The binder covers a surface of the bacterial ribonuclease P protein component that runs from a helix, across neighboring strands, to a lysine-rich stretch. Aromatic side chains lie among many arginines and lysines, so this face is both hydrophobic and positively charged.

Target sequence: MSFKFSRARRIRTRTEFQYIYEHGRLYKDEYFRIFYVRTDPTEPGRLGLSISKKLGKAHVRNRLKRLIREGFRTHPELTAGLEMIVQPRSEALTLTSTQFSQRFVAALTALRAR

Starting 64-residue minibinder: QEYEELLDEFFDLLEQYLEVNRKKKGPKPIPFFDFLFELDGSDSFIPRLKEQMKKIREWLEENQ

Modelled complex:
């Protein structure tokens, strides 16, 4: 089952990103910075991506985008009621796809417990 | 890696800025978010980042 994020589940515009940066909180670990705001917990989460061009060429950045979107989509219990901007750090490039997904879920779990 | 350390310092400052700004009546938009939205690693990005950090530190001194 392959899903694309609907427009309603994506944070896309500059104004939307600015709102989260201005009103949100920062979680960070070795692999991720995540800016987030809490919303209605009955609503599904929404995801924005902030991936530095310094992390690599388009295919590298697109791989990171896919891994983040997949981890977000497959863990609604960790993301419901959250709007977040996910920013992978350069250390995340050292991870295999399996390790990346595991570390992202760990980050979501830690963020949720705050 | 010095770039990541600079970014960590910047985001620590940004978090302080946001905490102070939220407590103010009618928090204001942050004009430097345009360059954060795209995150550019060019040689010109580092001086611009340092300049924003300086502005944030000055603002914090005036508003804490």

All structures and binding effects here, however plausible, are predictions rather than measurements. The binder meets the target through its first helix and the long loop that follows. Each variant is made from the current lead, the best design so far, and compared with it.

We begin with Leu18→Asn in the binder's helix and Phe32→Met in its loop, a pair predicted to favor binding strongly. Leu18 lies against target Tyr21 and Glu22; Asn18 still touches Glu22 and hydrogen bonds to the Tyr21 backbone. Phe32 has no stable partner, whereas Met32 rests on target Tyr21 and makes a backbone hydrogen bond to target Gln18. Binder Phe11 and Leu14 also reach Tyr21 as Phe33 leaves it. Either mutation could be responsible, and both carry forward.

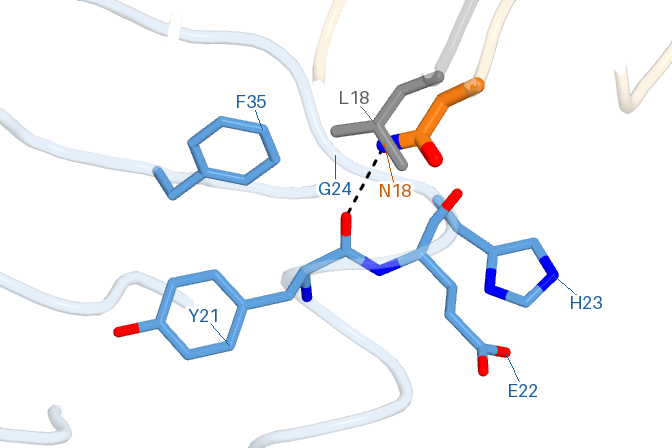
Leu18→Asn, with the old side chain gray, the new one orange, and target residues, including Tyr21 and Glu22, blue. Here and below, any dashes link polar atoms that lie close in one sampled model; the text goes by what most predictions agree on, which may be fewer bonds.

Next consider Phe33→Leu in the loop: it improves predicted affinity. In the current lead, Phe33 sits against target Arg14 and Phe17, while Leu33 settles on target Tyr21. The smaller side chain may let the loop fit more comfortably along the target helix. This variant becomes the current lead.

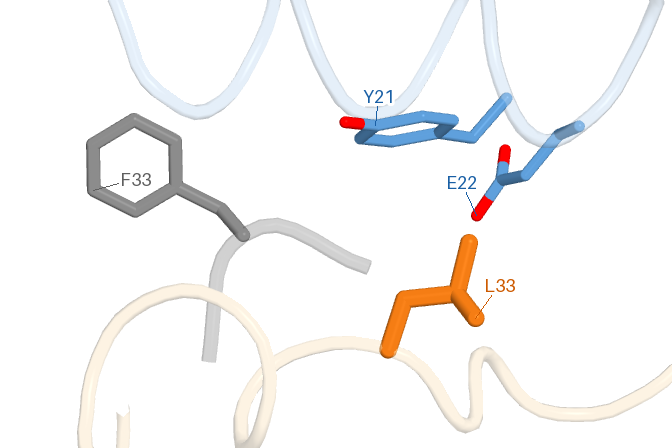
Phe33→Leu near target Tyr21 and Glu22, with the old binder superimposed on the new pose.

Introducing Tyr3→Trp near the start of the helix is expected to lower binding. Both rings lean on target Lys54, and both residues hydrogen bond to target Ser52. Contacts change elsewhere, with binder Glu4 losing a hydrogen bond to target Ser90, so the larger ring may disturb its neighbors. We keep Tyr3.

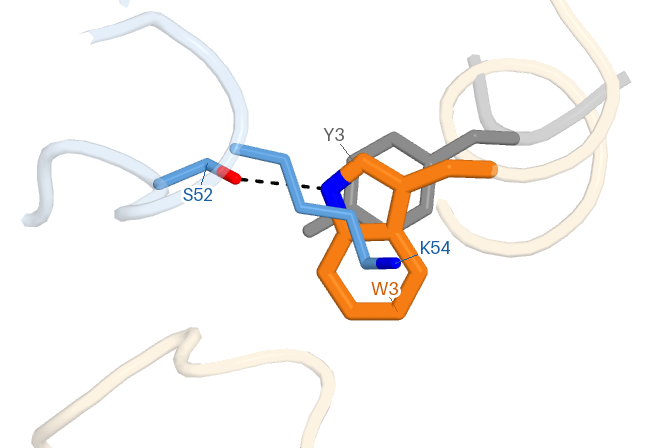
Tyr3→Trp beside target Ser52 and Lys54.

According to the model, the loop mutations Pro31→Tyr and Phe37→Arg likely diminish binding greatly. Pro31 grazes target Glu22, and Tyr31 finds no lasting contact. Phe37 lies against target Arg14, Phe17, Gln18 and Tyr21; Arg37 keeps the first two and adds hydrogen bonds to target Arg12 and Ser50. A positive charge among arginines could be costly, as could losing proline's rigidity. Neither mutation is kept.

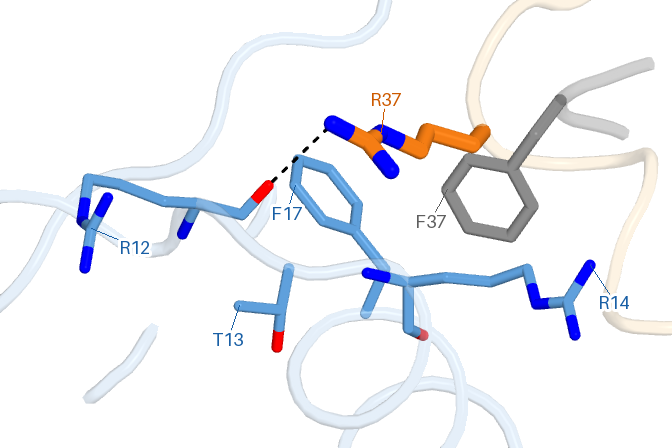
Phe37→Arg near target Arg12, Arg14 and Phe17, with the old binder superimposed on the new pose.

The modeled complex suggests that Tyr3→Phe, Glu15→Asn and Asn21→Arg, all in the helix, together tighten binding. Phe3 stays on target Lys54 but gives up the hydrogen bond to Ser52. Asn15 retains glutamate's packing and backbone hydrogen bond with target Leu26, though not its contact with Arg25. Binder Arg21 reaches the backbone of target Glu22, where the shorter asparagine had no regular partner. That bond may help, but we cannot separate the three effects. All three enter the current lead.

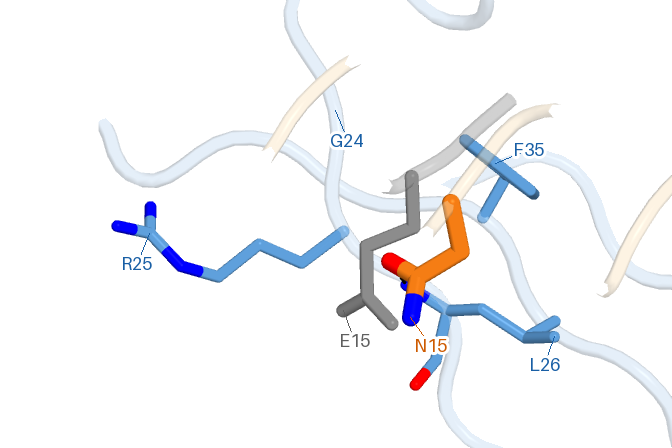
Glu15→Asn with target Gly24, Arg25, Leu26 and Phe35.

Leu39→Lys and Gly41→Glu, within the binding loop, are predicted to disfavor binding strongly. Leu39 lies against target Ser50 and Ser52 and pairs its backbone with that of Lys53, while Gly41 just brushes target Lys54. Neither replacement holds a contact, and the binder shifts. Lysine may be unwelcome near this basic stretch, or the loop may need glycine's flexibility. The current lead stands.

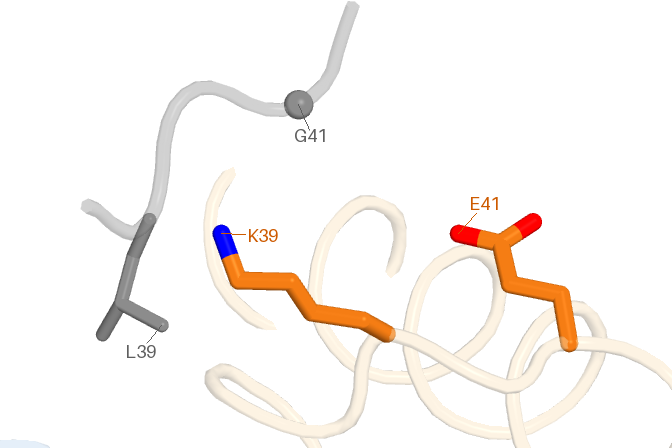
Leu39→Lys and Gly41→Glu, with the old binder superimposed on the new pose and no target residue near enough to draw.

Now take Phe3→Tyr in the helix with Leu36→Gln in the loop: predicted affinity weakens. Either ring at binder position 3 rests on target Lys54. Gln36, however, loses leucine's contact with target Tyr21, and binder Leu33 leaves that ring too, although binder Phe35 moves in. Poorer hydrophobic cover is a plausible cause, but the glutamine is not tested alone. We discard both.

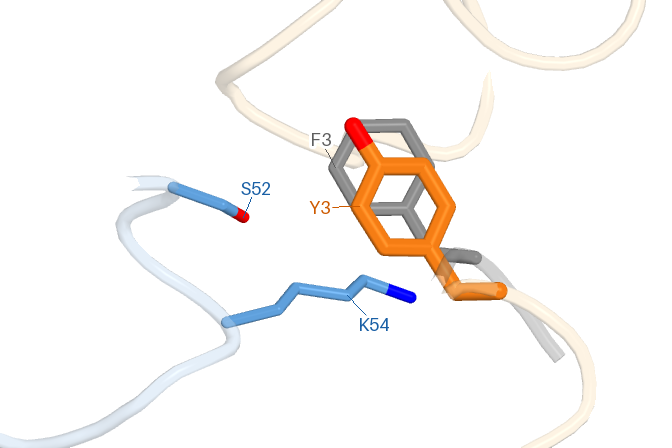
Phe3→Tyr beside target Ser52 and Lys54.

Introducing Glu4→Lys in the helix, with Leu36→Ile and Glu38→Asp in the loop, is expected to lower binding sharply. In the current lead, Glu4 and Glu38 form salt bridges with target Arg33 and Lys53, respectively, and Leu36 touches target Tyr21. The variant cannot be placed reliably, so its contacts are unknown. Charge reversal beside an arginine is a natural suspect, and all three mutations are dropped.

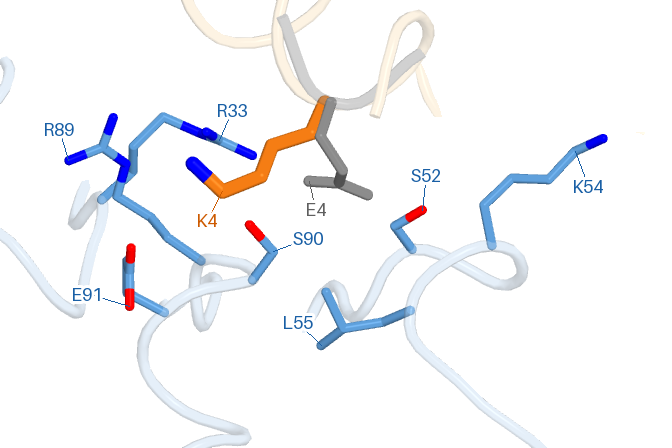
Glu4→Lys overlaid on the earlier pose, near target Arg33, Lys54, Arg89 and Ser90.

By the model's account, Phe11→Tyr in the helix likely diminishes binding greatly. Phe11 nestles among target Tyr21, Arg33, Phe35 and Gln87. With tyrosine, no dependable arrangement of the complex emerges. Since the only addition is a hydroxyl, we may infer that this site lacks either room or a hydrogen-bonding partner for it. Phe11 stays.

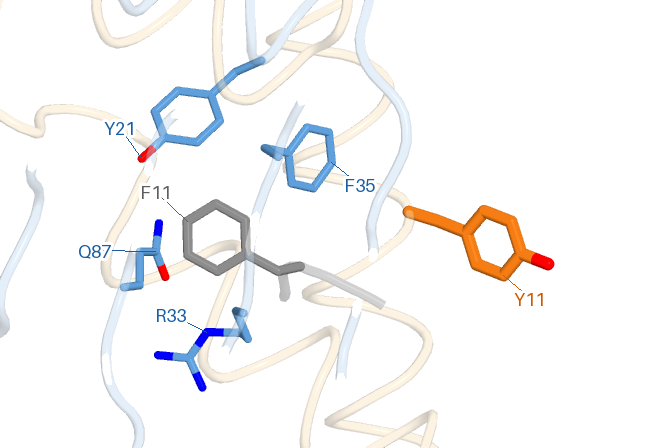
Phe11→Tyr overlaid on the earlier pose, among target Tyr21, Arg33, Phe35 and Gln87.

Modeling suggests that Leu33→Thr in the loop loosens binding markedly. Leu33 spans target Gln18, Tyr21 and Glu22, whereas the threonine variant's placement is uncertain. Threonine is polar and branches next to the backbone, which might upset the loop's shape or its fit against the target helix. We retain leucine.

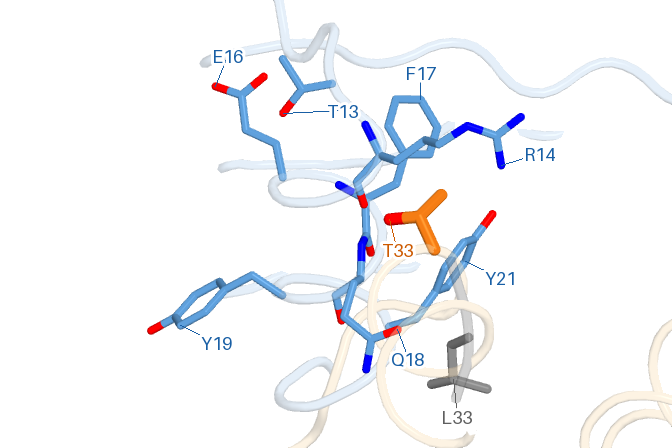
Leu33→Thr overlaid on the earlier pose, near target Arg14, Phe17, Gln18 and Tyr21.

Glu4→Tyr, within the binding helix, is computed to disfavor binding. Tyrosine trades the salt bridge with target Arg33 for hydrogen bonds to the backbone of target Lys54 and Leu55 and packing against Leu55 and Ser90. Meanwhile, binder Glu38 and Leu39 lose their bonds to target Lys53. The new contacts apparently fail to repay these losses, so Glu4 remains.

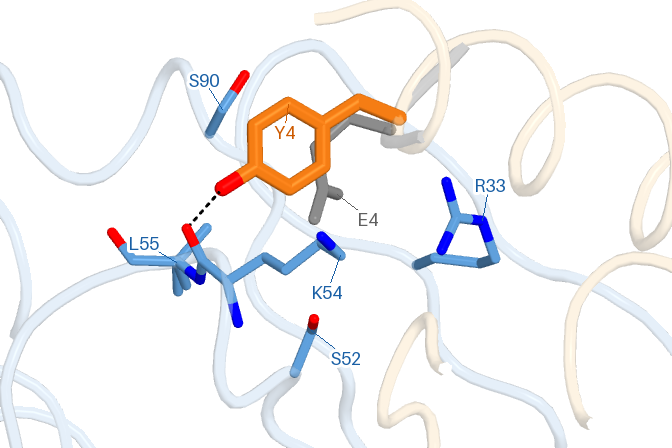
Glu4→Tyr with target Arg33, Lys54, Leu55 and Ser90.

Turn to Asp8→Trp and Asn15→Ile in the helix: predicted affinity falls steeply. Asp8 bridges target Arg33 and Arg89, and Asn15 hydrogen bonds to the backbone of target Leu26. The variant has no trustworthy pose to inspect. Both mutations put hydrophobic side chains where polar ones had partners, so either could be at fault, and neither is kept.

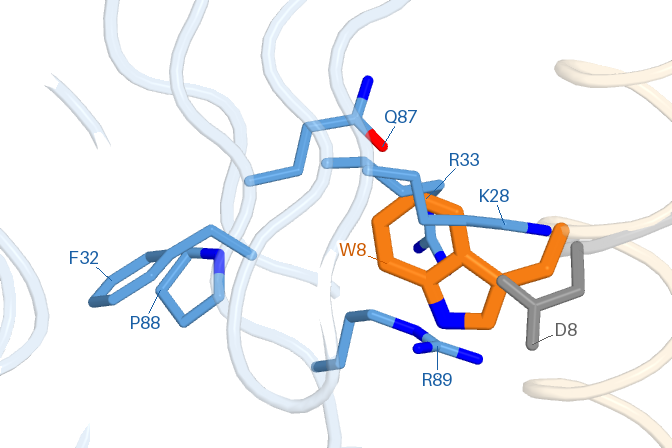
Asp8→Trp overlaid on the earlier pose, near target Lys28, Arg33 and Arg89.

Introducing Arg22→Gln in the helix, with Met32→Ile and Glu38→Trp in the loop, is expected to lower binding. Gln22 hydrogen bonds to target Arg25, removing a close pairing of like charges, but forfeits arginine's bonds to the backbone of target His23 and Gly24. Ile32 skims target Gln18, where Met32 has no stable contact by now. Trp38 lies on target Arg14 instead of forming a salt bridge with Lys53. The lost polar bonds may outweigh the gains, and the current lead is unchanged.

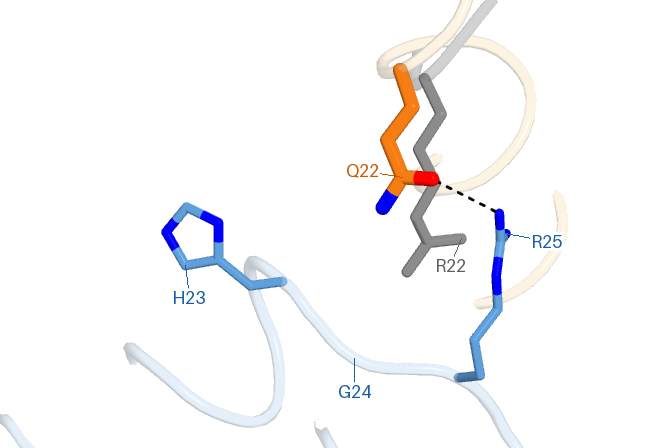
Arg22→Gln beside target His23, Gly24 and Arg25.

The model indicates that Leu7→Gln in the helix, with Leu33→Ala and Glu38→Ile in the loop, likely diminishes binding. Binder position 7 makes only glancing contact either way. Ala33 loses leucine's hold on target Gln18, Tyr21 and Glu22, and Ile38 cannot form the salt bridge to target Lys53. Binder Glu4 also loses its bridge to target Arg33. The cost may be shared among these losses, and we set the variant aside.

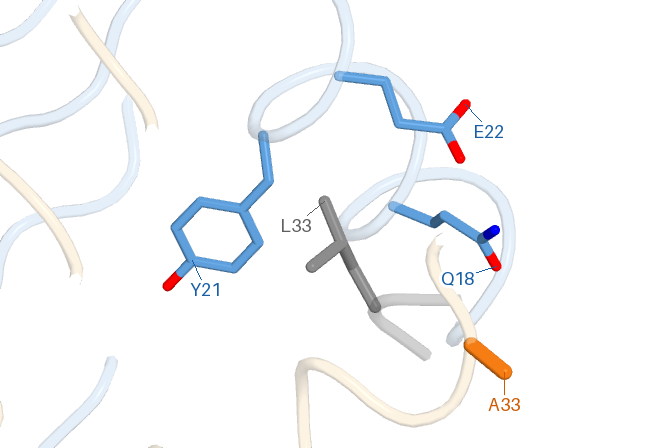
Leu33→Ala with target Gln18, Tyr21 and Glu22.

The calculation suggests that Phe3→Leu and Asp12→Pro in the helix, with Ile30→Met in the loop, loosen binding severely. The original residues contact target Lys54, Lys28 and Glu22, respectively, and the variant's position is too uncertain to say what survives. Proline both removes the charge that pairs with Lys28 and tends to break helices, making it a likely but unproven cause. None of these carries forward.

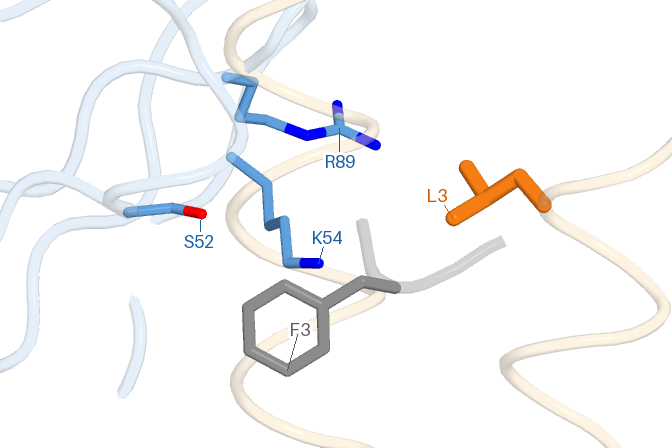
Phe3→Leu overlaid on the earlier pose, near target Ser52, Lys54 and Arg89.

Against the current lead, the helix variant Leu14→Met is predicted to bind far worse. Both side chains lie against target Tyr21 and Phe35, so the contacts do not explain the result. Perhaps branched leucine fits these rings better than flexible methionine does. Leu14 stays.

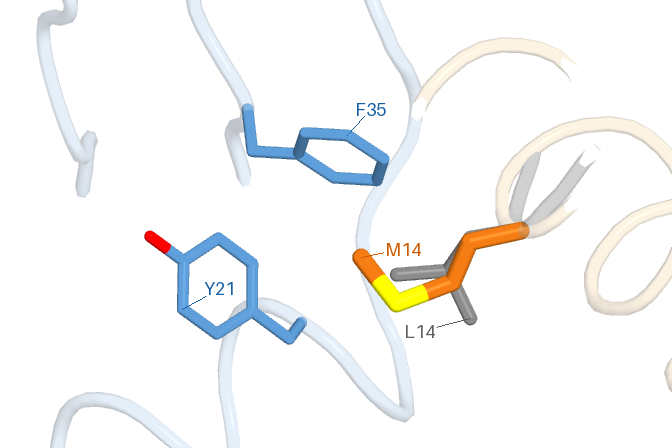
Leu14→Met beside target Tyr21 and Phe35.

Leu33→Pro, within the binding loop, has a roughly neutral predicted influence on binding. Proline only brushes target Gln18, giving up leucine's broader packing, but binder Met32 gains a backbone hydrogen bond to Gln18 and a contact with target Glu22. The neighbor may compensate, which suggests that loop shape matters here alongside side-chain packing. With no clear gain, the current lead is retained.

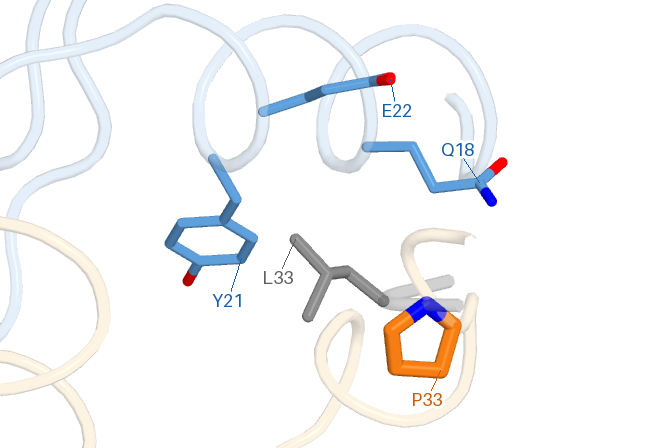
Leu33→Pro with target Gln18, Tyr21 and Glu22.

The best design overall therefore carries Tyr3→Phe, Glu15→Asn, Leu18→Asn, Asn21→Arg, Phe32→Met and Phe33→Leu. It is predicted to bind far better than the starting design, and its interface is modeled with confidence.

Final sequence: QEFEELLDEFFDLLNQYNEVRRKKKGPKPIPMLDFLFELDGSDSFIPRLKEQMKKIREWLEENQ

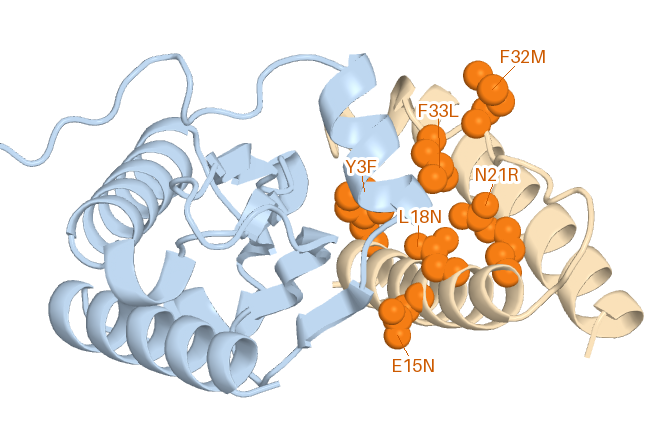
The whole final complex, with the target pale blue, the binder pale orange, and side chains that differ from the start as orange spheres.

What does this target want from a binder? The predictions favor closely fitted hydrophobic side chains over target Tyr21 and Phe35, supplied by binder Phe11 and Leu14; even tyrosine at the first or methionine at the second is very costly. In the binder's loop, position 33 favors leucine over phenylalanine, tolerates proline and fares badly with threonine. Leu36, Phe37 and Leu39 extend the nonpolar contact, although the evidence for each comes from combined mutations. At binder position 3, phenylalanine or tyrosine can lie against target Lys54, and tryptophan does worse than tyrosine.

Around this core, the predictions favor acidic residues facing the target's positive charges: binder Glu4 and Asp8 toward Arg33, Asp8 also toward Arg89, Asp12 toward Lys28, and Glu38 toward Lys53. Of these, only Glu4 is tested alone. Polar side chains at binder positions 15, 18, 21 and 22 hydrogen bond to the target backbone between Tyr21 and Leu26. Predicted binding is best preserved by keeping these partnerships, avoiding proline in the middle of the helix, and not placing positive charges at binder positions 4, 37 or 39.